The target, cytochrome B, had this sequence: MIKKTLSTLCLSAIITLSSGVVGAADLEQNMKTLGKNYKAFNQANTQQEALTALNNMQVAAVDAKTATPHSLHGLAKTDAKVQGYQAELDKLIAGIQESKTLVQDNKLAEAKVAGKKLAEIKDEGHQLYK

The starting design was an antibody Fv: VH: EVQLVQSGAEVKKPGASVKVSCKASGYTFNFSVTYWVRQAPGQGLEWIGEIIKVVDKTNFNEKFKSRATLTVDTSTSTAYLELSSLRSEDTAVYYCARGFLYEYWGQGTLVTVSS VL: DIQMTQSPSSLSASVGDRVTITCKASQNIGNRLAWFQQKPGKAPKGLIRSGSTLSSGVPSRFSGSGSGTDFTLTISSLQPEDFATYYCQQSYSYPTTFGQGTKVEIK

Co-folded model of the target and the binder:
């Protein structure tokens, strides 16, 4: 069904019909997925729980790059506001990868400290581009 | 703790190039933003650009885009700014900073451009 | 480009004074404003983020307020270590831009 970001989404996998996605994913749903999994990450007690939450966050952030916030609808891809939205998501993805590396290095507590910045980046982006 | 150590001061003639290094320690380098900011003597701060290595994205102040190159060597945890076609107006202290919130700063590198 | 205009350009104050510095953006930047402190010969240091959020380790005498186009940095009781130059920065759109700076000097 959908290819993209991880290169696609929709459907679980798939894709036909459904996952709405070539293209843009539903930004509101991606933000809910980010928030839910950020909470799960903070509550994780094992490496596997933390990595699962961070992976789900990464998928949602990458999918959000294919979406257009209502406030930016109709703007060209070269518009400075559209580029700012993309840059916020790039920084969020980089922060998620940073936390994943710390978890993989068996540094869960340090990963959670680094992860506080993820919530700040997500909340700032949501307020600016909702 | 993360430390950023920059290369030493440089004196250049107009038309030359300079390459400033910024070596990080104590943290995972590939997953954060590296910013470059300069400050001419007695002046304010000017953003040059940024590189986000994990997504292979570079963003430039248009003023520098044709002359600046930002790179990262992950094996040495070192970021580089190369600025070509130097002019006297490029005389400044060049800073690297890291972290999405500019949490860590290098000590600065004075680049002097004079004939 | 978004211009950031600080006021005043400089001020003299005594230890214990309340100091207020303003920053005006040439267009609405939401809350995408940071404040930095720079002492002579040193790199800048982050103080305030997102208009009002204190950075880690920054004393509570520093506070930020405002949104949209008008922002304020306040030092409630100036200390000897606060004599420095202060810069605002917008991160709403590229290129990221700084104000011209406000130098706070001892009276």
């Amino acid at each position: 069904m959908i290819k993209k970001t991880l290169s696609t989404l929709c459907l679980s996998a798939i894709i036909t019909l459904s996952s709405g996605v070539v293209g843009a994913a539903d930004l509101e749903q991606n933000m809910k997925t980010l928030g839910k999994n950020y909470k799960a990450f903070n509550q994780a007690n094992t490496q596997q729980e933390a990595l699962t939450a961070l992976n789900n966050m990464q998928v949602a952030a990458v999918d959000a790059k294919t979406a257009t916030p209502h406030s930016l609808h109709g703007l060209a891809k070269t518009d400075a506001k559209v580029q700012g939205y993309q840059a916020e998501l790039d920084k969020l993805i980089a922060g998620i990868q940073e936390s994943k590396t710390l978890v993989q290095d068996n540094k869960l507590a340090e990963a959670k400290v680094a992860g506080k910045k993820l919530a700040e980046i997500k909340d700032e982006g949501h307020q600016l581009y909702k | 703790e993360v430390q950023l150590v920059q290369s030493g001061a440089e004196v250049k003639k107009p038309g030359a190039s300079v390459k400033v290094s910024c070596k990080a320690s104590g943290y995972t380098f590939n997953f954060s933003v590296t910013y470059w900011v300069r400050q001419a003597p007695g002046q304010g701060l000017e953003w040059i650009g940024e590189i986000i290595k994990v997504v292979d994205k570079t963003n430039f102040n248009e003023k520098f885009k044709s002359r600046a190159t930002l790179t990262v060597d992950t094996s040495t945890s070192t970021a580089y700014l190369e600025l070509s076609s130097l002019r006297s107006e490029d005389t400044a202290v060049y800073y690297c900073a890291r972290g999405f919130l500019y949490e860590y700063w290098g000590q600065g590198t004075l680049v002097t451009v004079s004939s | 480009d978004i211009q950031m205009t600080q006021s005043p350009s400089s001020l003299s104050a005594s230890v214990g004074d309340r100091v207020t510095i303003t920053c005006k953006a040439s267009q609405n930047i939401g809350n995408r404003l940071a404040w930095f402190q720079q002492k002579p010969g040193k790199a800048p240091k982050g103080l305030i983020r997102s208009g009002s959020t204190l950075s880690s380790g920054v004393p509570s005498r520093f506070s930020g307020s405002g949104s949209g186009t008008d922002f304020t940095l306040t030092i409630s009781s100036l200390q000897p270590e606060d004599f420095a130059t202060y810069y605002c920065q917008q991160s709403y759109s590229y290129p990221t831009t700084f104000g011209q700076g406000t130098k706070v000097e001892i009276k």

The site lay on target helices rich in charged residues. VH met Asp90, Lys91 and Lys117, along with the nonpolar Ala94 and Ile121, while VL met Glu88, Glu120 and Glu124, along with Ala87 and Leu128. Antibody residues are marked VH or VL, unmarked residues belong to the target, and numbering is sequential along each chain. Every structure and outcome described here was predicted by computation, not measured.

## Candidate 1

The first candidate had tyrosine in place of VL Arg32 and arginine in place of VL Tyr92. The original arginine formed salt bridges with Glu88 and Glu124, the original tyrosine touched Lys81, and both lay against Leu128. It scored far below the starting design and was dropped. No reliable binding pose emerged. Losing the salt bridges may have mattered, but neither mutation was tested alone.

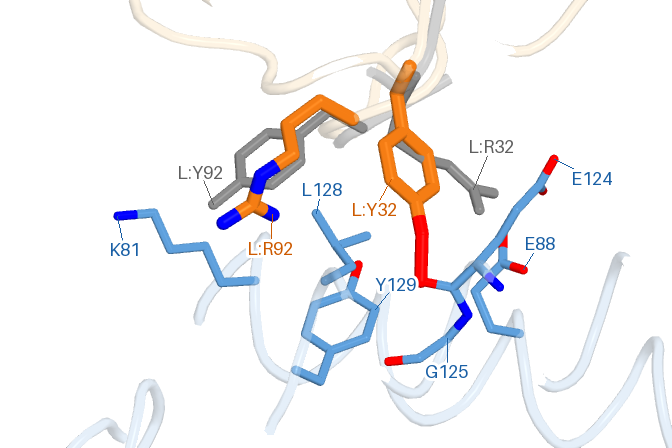
Tyrosine in place of VL Arg32 and arginine in place of VL Tyr92, with old side chains gray, new ones orange, and target residues including Glu88, Glu124 and Leu128 blue. Dashes in these pictures mark polar contacts in a single prediction; a bond that most other predictions lack is treated as absent in the text.

## Candidate 2

Phenylalanine went in place of VL Tyr94, which rested on Ala87. This scored above the starting design and was kept. The ring now touched Gln83, Gly84 and Ala87, and VL Gln27 gained a hydrogen bond to Lys81. Without its hydroxyl, the ring probably settled better over the small glycine and alanine.

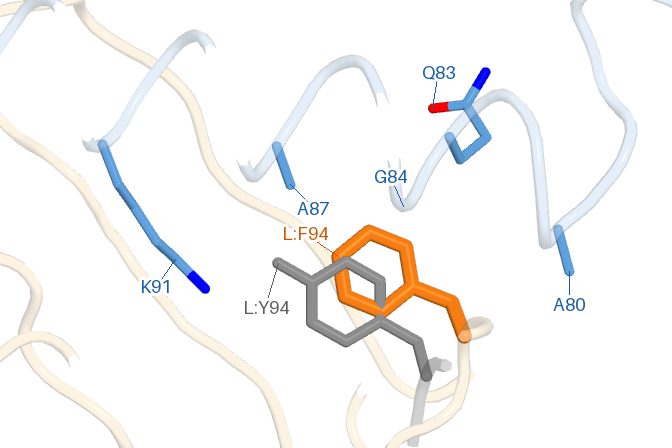
Phenylalanine in place of VL Tyr94, with Gln83, Gly84 and Ala87.

## Candidate 3

Next came tyrosine in place of VH Phe100, which contacted Lys91, Gly95 and Ile121. Scoring above the best design so far, it was carried forward. The ring lay against Glu88, Lys91 and Ile121, and new hydrogen bonds reached Glu88 and Glu124. The added hydroxyl likely suited these acidic neighbours.

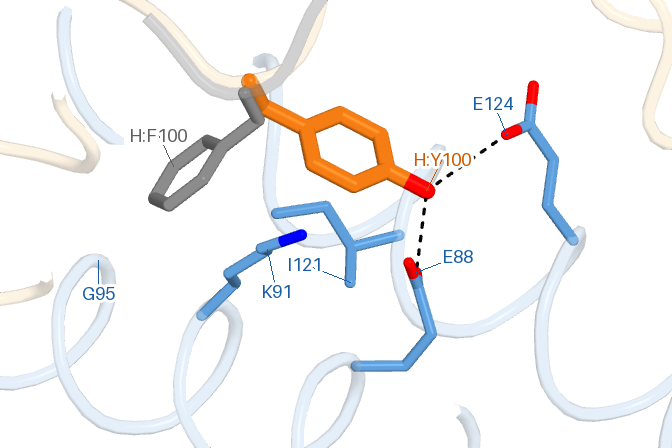
Tyrosine in place of VH Phe100, with Glu88, Lys91, Ile121 and Glu124.

## Candidate 4

Tyrosine was tried in place of VH Ile52, which sat against Asp90 and Lys91. It scored far below the best design so far and was discarded. The antibody could not be placed with confidence, so crowding by the larger ring was only a possible explanation.

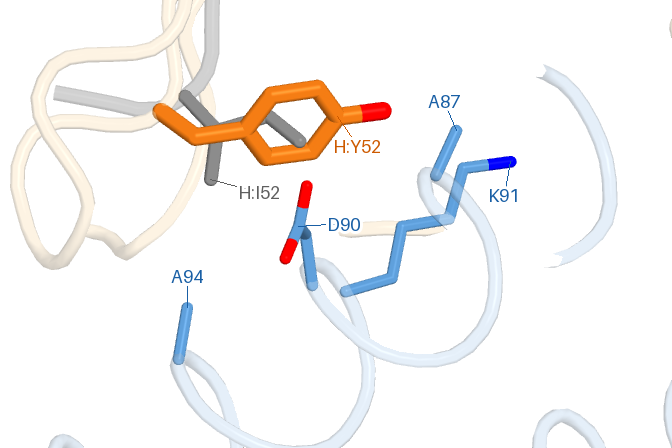
Tyrosine in place of VH Ile52, with Asp90 and Lys91.

## Candidate 5

This candidate had serine in place of VL Phe94, the ring covering Gln83, Gly84 and Ala87. It scored below the best design so far, and phenylalanine stayed. Although VH Phe31 picked up Thr101, serine only grazed Ala80 and was probably too small to cover the patch.

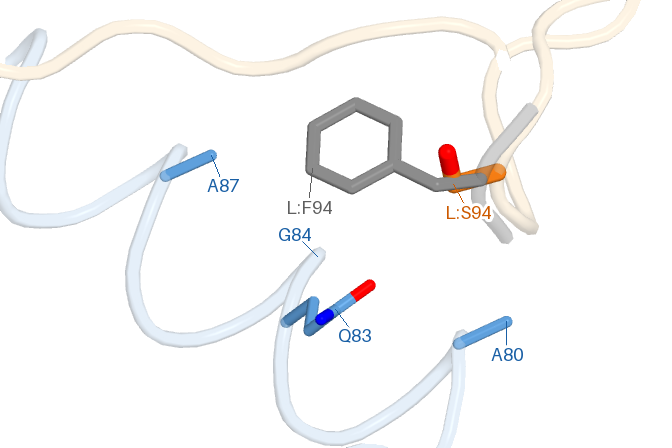
Serine in place of VL Phe94, with Ala80, Gln83, Gly84 and Ala87.

## Candidate 6

Valine in place of VH Ile52 accompanied methionine in place of VH Tyr100. The isoleucine touched Asp90 and Lys91, while the tyrosine hydrogen-bonded to Glu88 and Glu124 and contacted Lys91 and Ile121. The pair scored below the best design so far and was dropped.

Valine kept only Asp90. Methionine reached Gly95, Lys117, Leu118 and Ile121 but made no hydrogen bonds. The new packing apparently did not offset the losses, though either mutation could have been responsible.

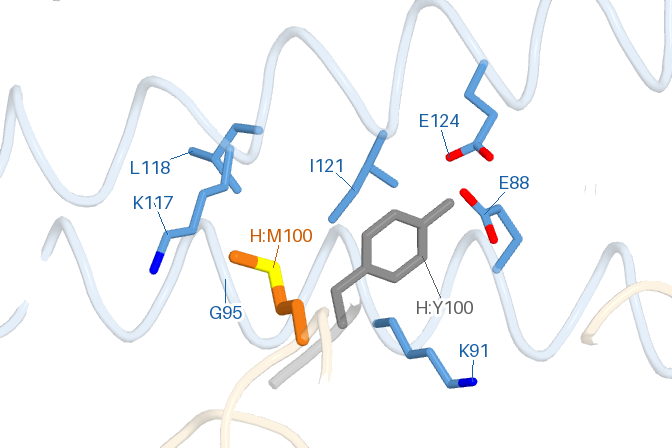
Methionine in place of VH Tyr100, with Glu88, Gly95, Lys117, Leu118 and Ile121.

## Candidate 7

Alanine went in place of VH Lys57, which by now only brushed Asp90. The result scored about level with the best design so far and was not adopted. Alanine also contacted Asp90, and the lysine's charge seemed dispensable.

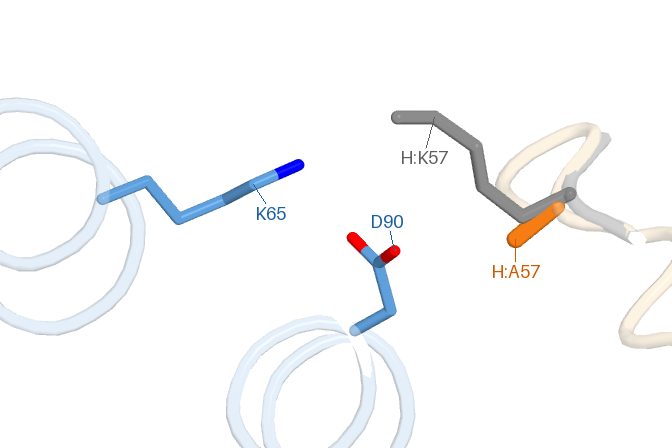
Alanine in place of VH Lys57, with Lys65 and Asp90.

## Candidate 8

Tyrosines went in place of VH Leu101, which skimmed Glu120, and VL Thr96, which had no consistent target contact. Together they scored above the best design so far, and both were kept. VH Tyr101 hydrogen-bonded to Glu120 and Glu124, while VL Tyr96 lightly touched Glu88 and Lys91. The new bonds plausibly helped, but the two contributions were not separated.

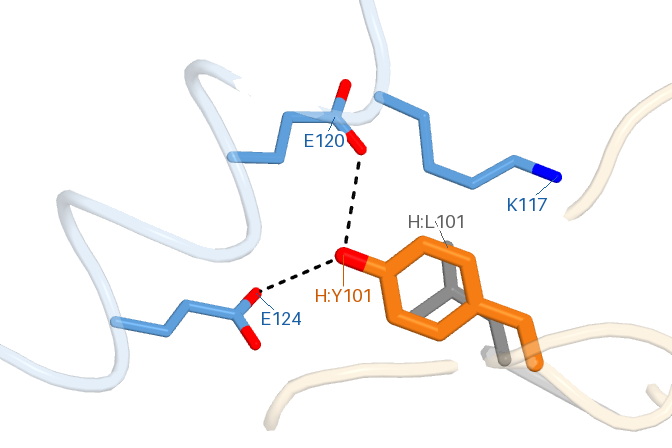
Tyrosine in place of VH Leu101, with Lys117, Glu120 and Glu124.

## Candidate 9

Tryptophan was tried in place of VH Val55, which leaned on Asp90. This scored below the best design so far, so valine remained. Tryptophan touched Asp90 and Ile93 and hydrogen-bonded to the Asp90 backbone, while VH Lys57 regained a salt bridge to Asp90. These added contacts did not explain the decline.

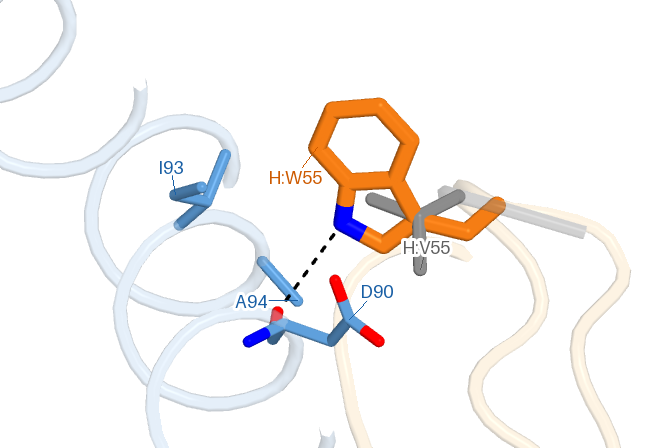
Tryptophan in place of VH Val55, with Asp90, Ile93 and Ala94.

## Candidate 10

Threonine in place of VH Asn30 was paired with alanine in place of VL Gly51. Neither original residue consistently touched the target. The candidate scored much the same as the best design so far and was set aside. The new residues made no lasting contact either, which probably explained the result.

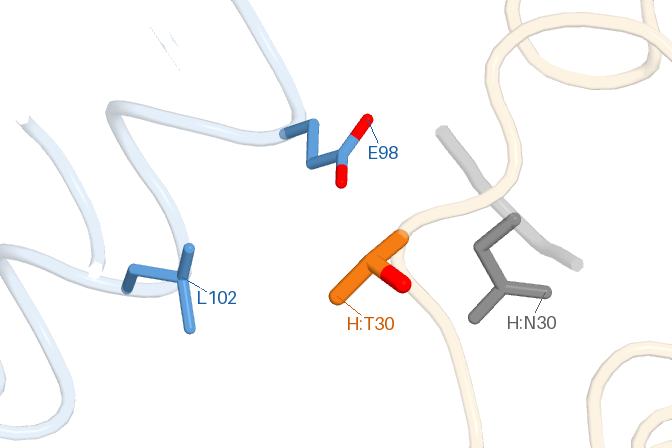
Threonine in place of VH Asn30, with Glu98 and Leu102, the old binder overlaid on the new pose.

## Candidate 11

Serine went in place of VH Tyr100, which at this stage hydrogen-bonded to Glu88 and lay against Glu88, Lys91 and Ile121. It scored far below the best design so far and was rejected. Serine made only glancing contact with Lys91, Lys117 and Ile121. A hydroxyl alone seemed insufficient without a ring to fill the space and carry it to Glu88.

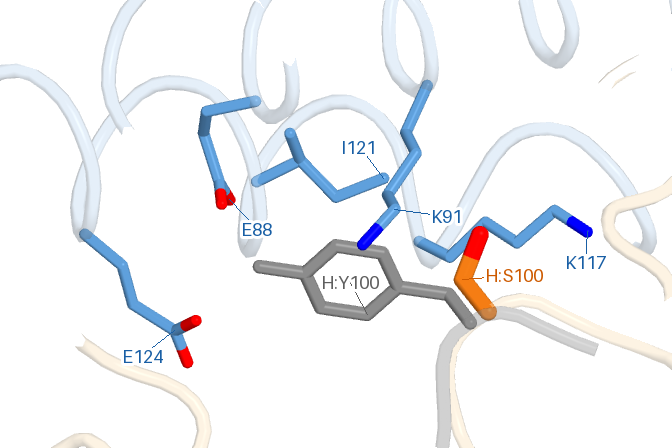
Serine in place of VH Tyr100, with Glu88, Lys91, Lys117 and Ile121.

## Candidate 12

This candidate carried tryptophan in place of VH Tyr102 and tyrosine in place of VL Gly30, two residues without a regular target partner. It scored above the best design so far, and both mutations were retained. VL Tyr30 now rested on Leu128, while VH Trp102 still lacked a partner. Covering the nonpolar leucine was a likely benefit, though an indirect effect of the tryptophan remained possible.

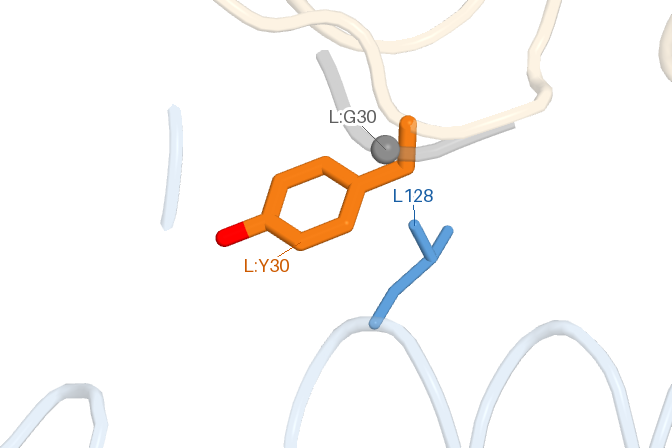
Tyrosine in place of VL Gly30, with Leu128.

## Candidate 13

Leucine was tried in place of VH Tyr100, the partner of Glu88, Lys91 and Ile121. It scored below the best design so far and was dropped. Leucine kept Lys91 and Ile121 but lost Glu88, and VH Tyr101 lost its hydrogen bond to Glu120 while gaining contact with Ile121. Nonpolar bulk appeared to do only part of tyrosine's job.

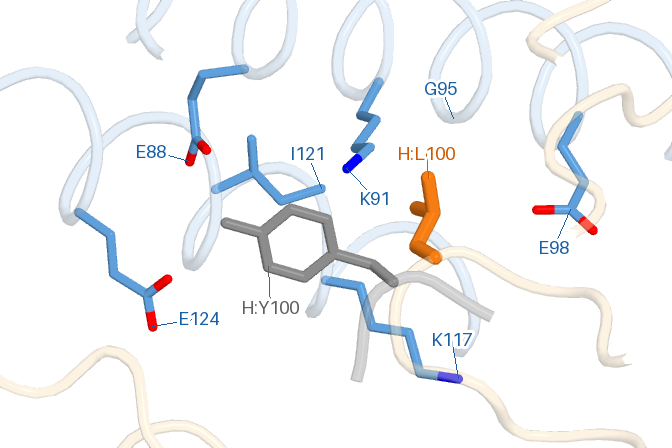
Leucine in place of VH Tyr100, with Glu88, Lys91 and Ile121.

## Candidate 14

Tyrosine went in place of VH Ser32, which just reached Ala94. The candidate scored roughly on a par with the best design so far and was not kept. The ring lay against Lys117, a contact that seemingly brought little net benefit.

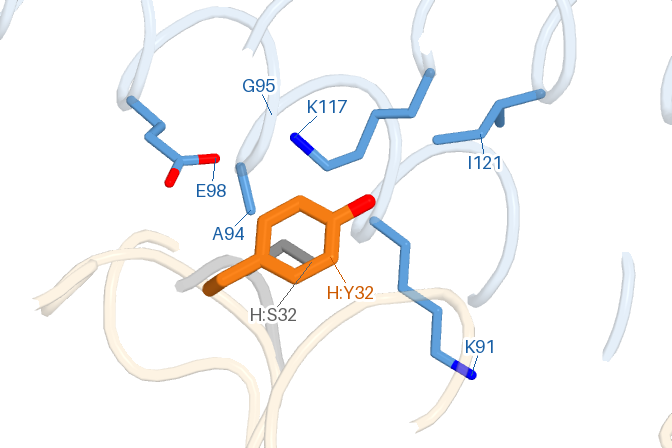
Tyrosine in place of VH Ser32, with Ala94 and Lys117.

## Candidate 15

Leucine in place of VH Tyr101 came with asparagine in place of VL Tyr30. The first tyrosine hydrogen-bonded to Glu120, and the second covered Leu128. This combination scored below the best design so far, and both tyrosines stayed. Leucine scarcely reached Glu120, while asparagine traded the Leu128 contact for a hydrogen bond to the Gln127 backbone. Either loss could have caused the decline.

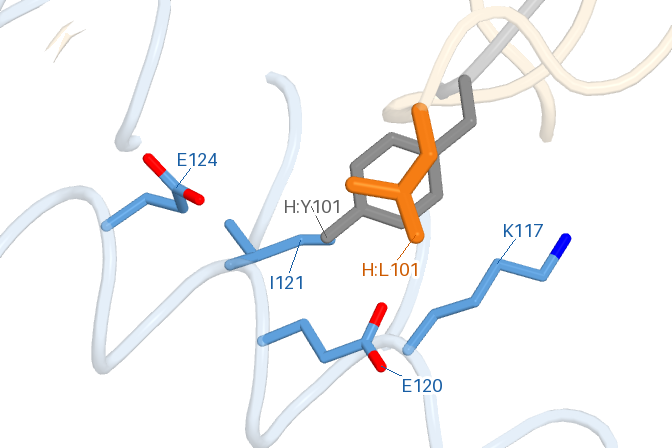
Leucine in place of VH Tyr101, with Glu120 and Glu124.

## Candidate 16

Aspartate went in place of VH Ile52, which contacted Asp90 and Lys91, and histidine in place of VL Arg49, a framework residue salt-bridged to Glu120. The pair scored far below the best design so far and was discarded.

The antibody adopted a different pose, in which the aspartate hydrogen-bonded to Tyr38 and paired with Lys116, and the histidine had no stable contact. Repulsion from Asp90, the lost salt bridge, or both may have disfavoured the original pose.

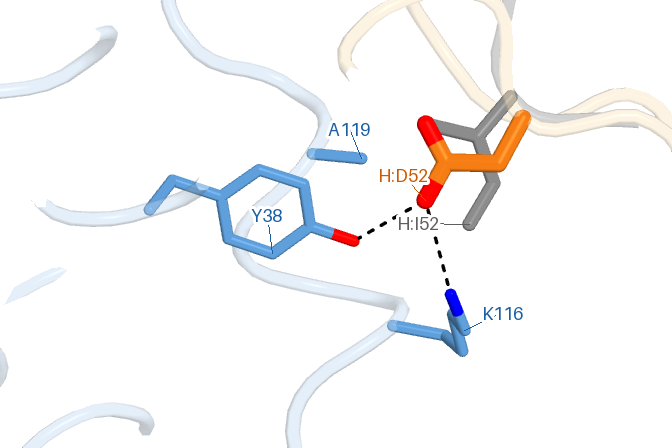
Aspartate in place of VH Ile52, with Tyr38 and Lys116, the old binder overlaid on the new pose.

## Candidate 17

Arginine was tried in place of VH Tyr101, a hydrogen-bond partner of Glu120. It scored about even with the best design so far, which stayed unchanged. Arginine formed a salt bridge with Glu120 and lay along Lys117, suggesting that either kind of bond to this glutamate could serve.

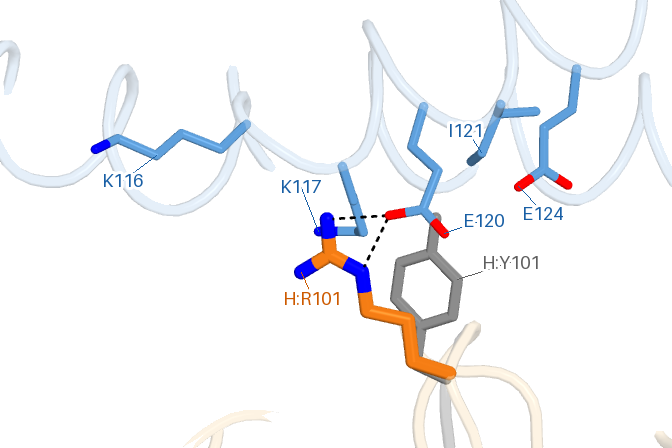
Arginine in place of VH Tyr101, with Lys117 and Glu120.

## The final design

Candidate 12 was the best overall: VH: EVQLVQSGAEVKKPGASVKVSCKASGYTFNFSVTYWVRQAPGQGLEWIGEIIKVVDKTNFNEKFKSRATLTVDTSTSTAYLELSSLRSEDTAVYYCARGYYWEYWGQGTLVTVSS VL: DIQMTQSPSSLSASVGDRVTITCKASQNIYNRLAWFQQKPGKAPKGLIRSGSTLSSGVPSRFSGSGSGTDFTLTISSLQPEDFATYYCQQSYSFPYTFGQGTKVEIK

It scored far above the starting design, with a confidently predicted interface. Its new residues were VH Tyr100, VH Tyr101, VH Trp102, VL Tyr30, VL Phe94 and VL Tyr96.

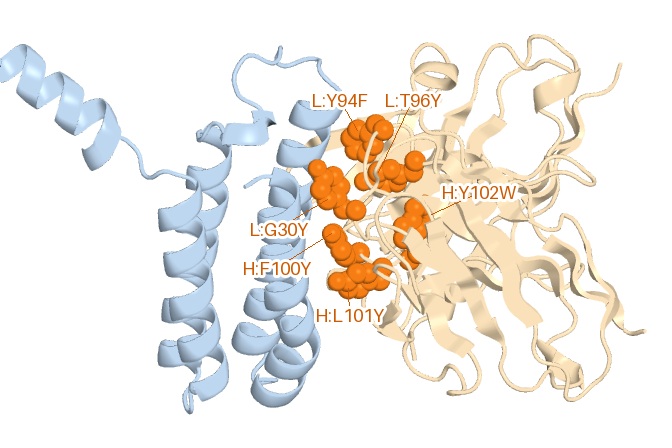
The final complex, with the target pale blue, the binder pale orange, and side chains that differ from the start as orange spheres.

## What the target wanted

The predictions favoured side chains that reached the target's glutamates while covering nearby nonpolar surface. The clearest case was VH position 100, where tyrosine combined packing against Lys91 and Ile121 with a hydrogen bond to Glu88. VH position 101 suited a long donor to Glu120, either tyrosine or arginine, and VL position 94 suited phenylalanine over Ala87. Support for VL Tyr30 on Leu128 and for VL Tyr96, ultimately hydrogen-bonded to Lys91, came only from paired mutations.

Salt bridges framed these contacts, though none was tested alone: VH Glu50 with Lys91, VH Glu103 with Lys117, VL Arg32 with Glu88 and Glu124, and VL Arg49 with Glu120. The predictions favoured keeping them, along with the compact, nonpolar VH Ile52 and VH Val55 beside Asp90. They argued against large rings at those two positions, against serine at VL position 94, and against giving up either the ring or the hydroxyl of VH Tyr100.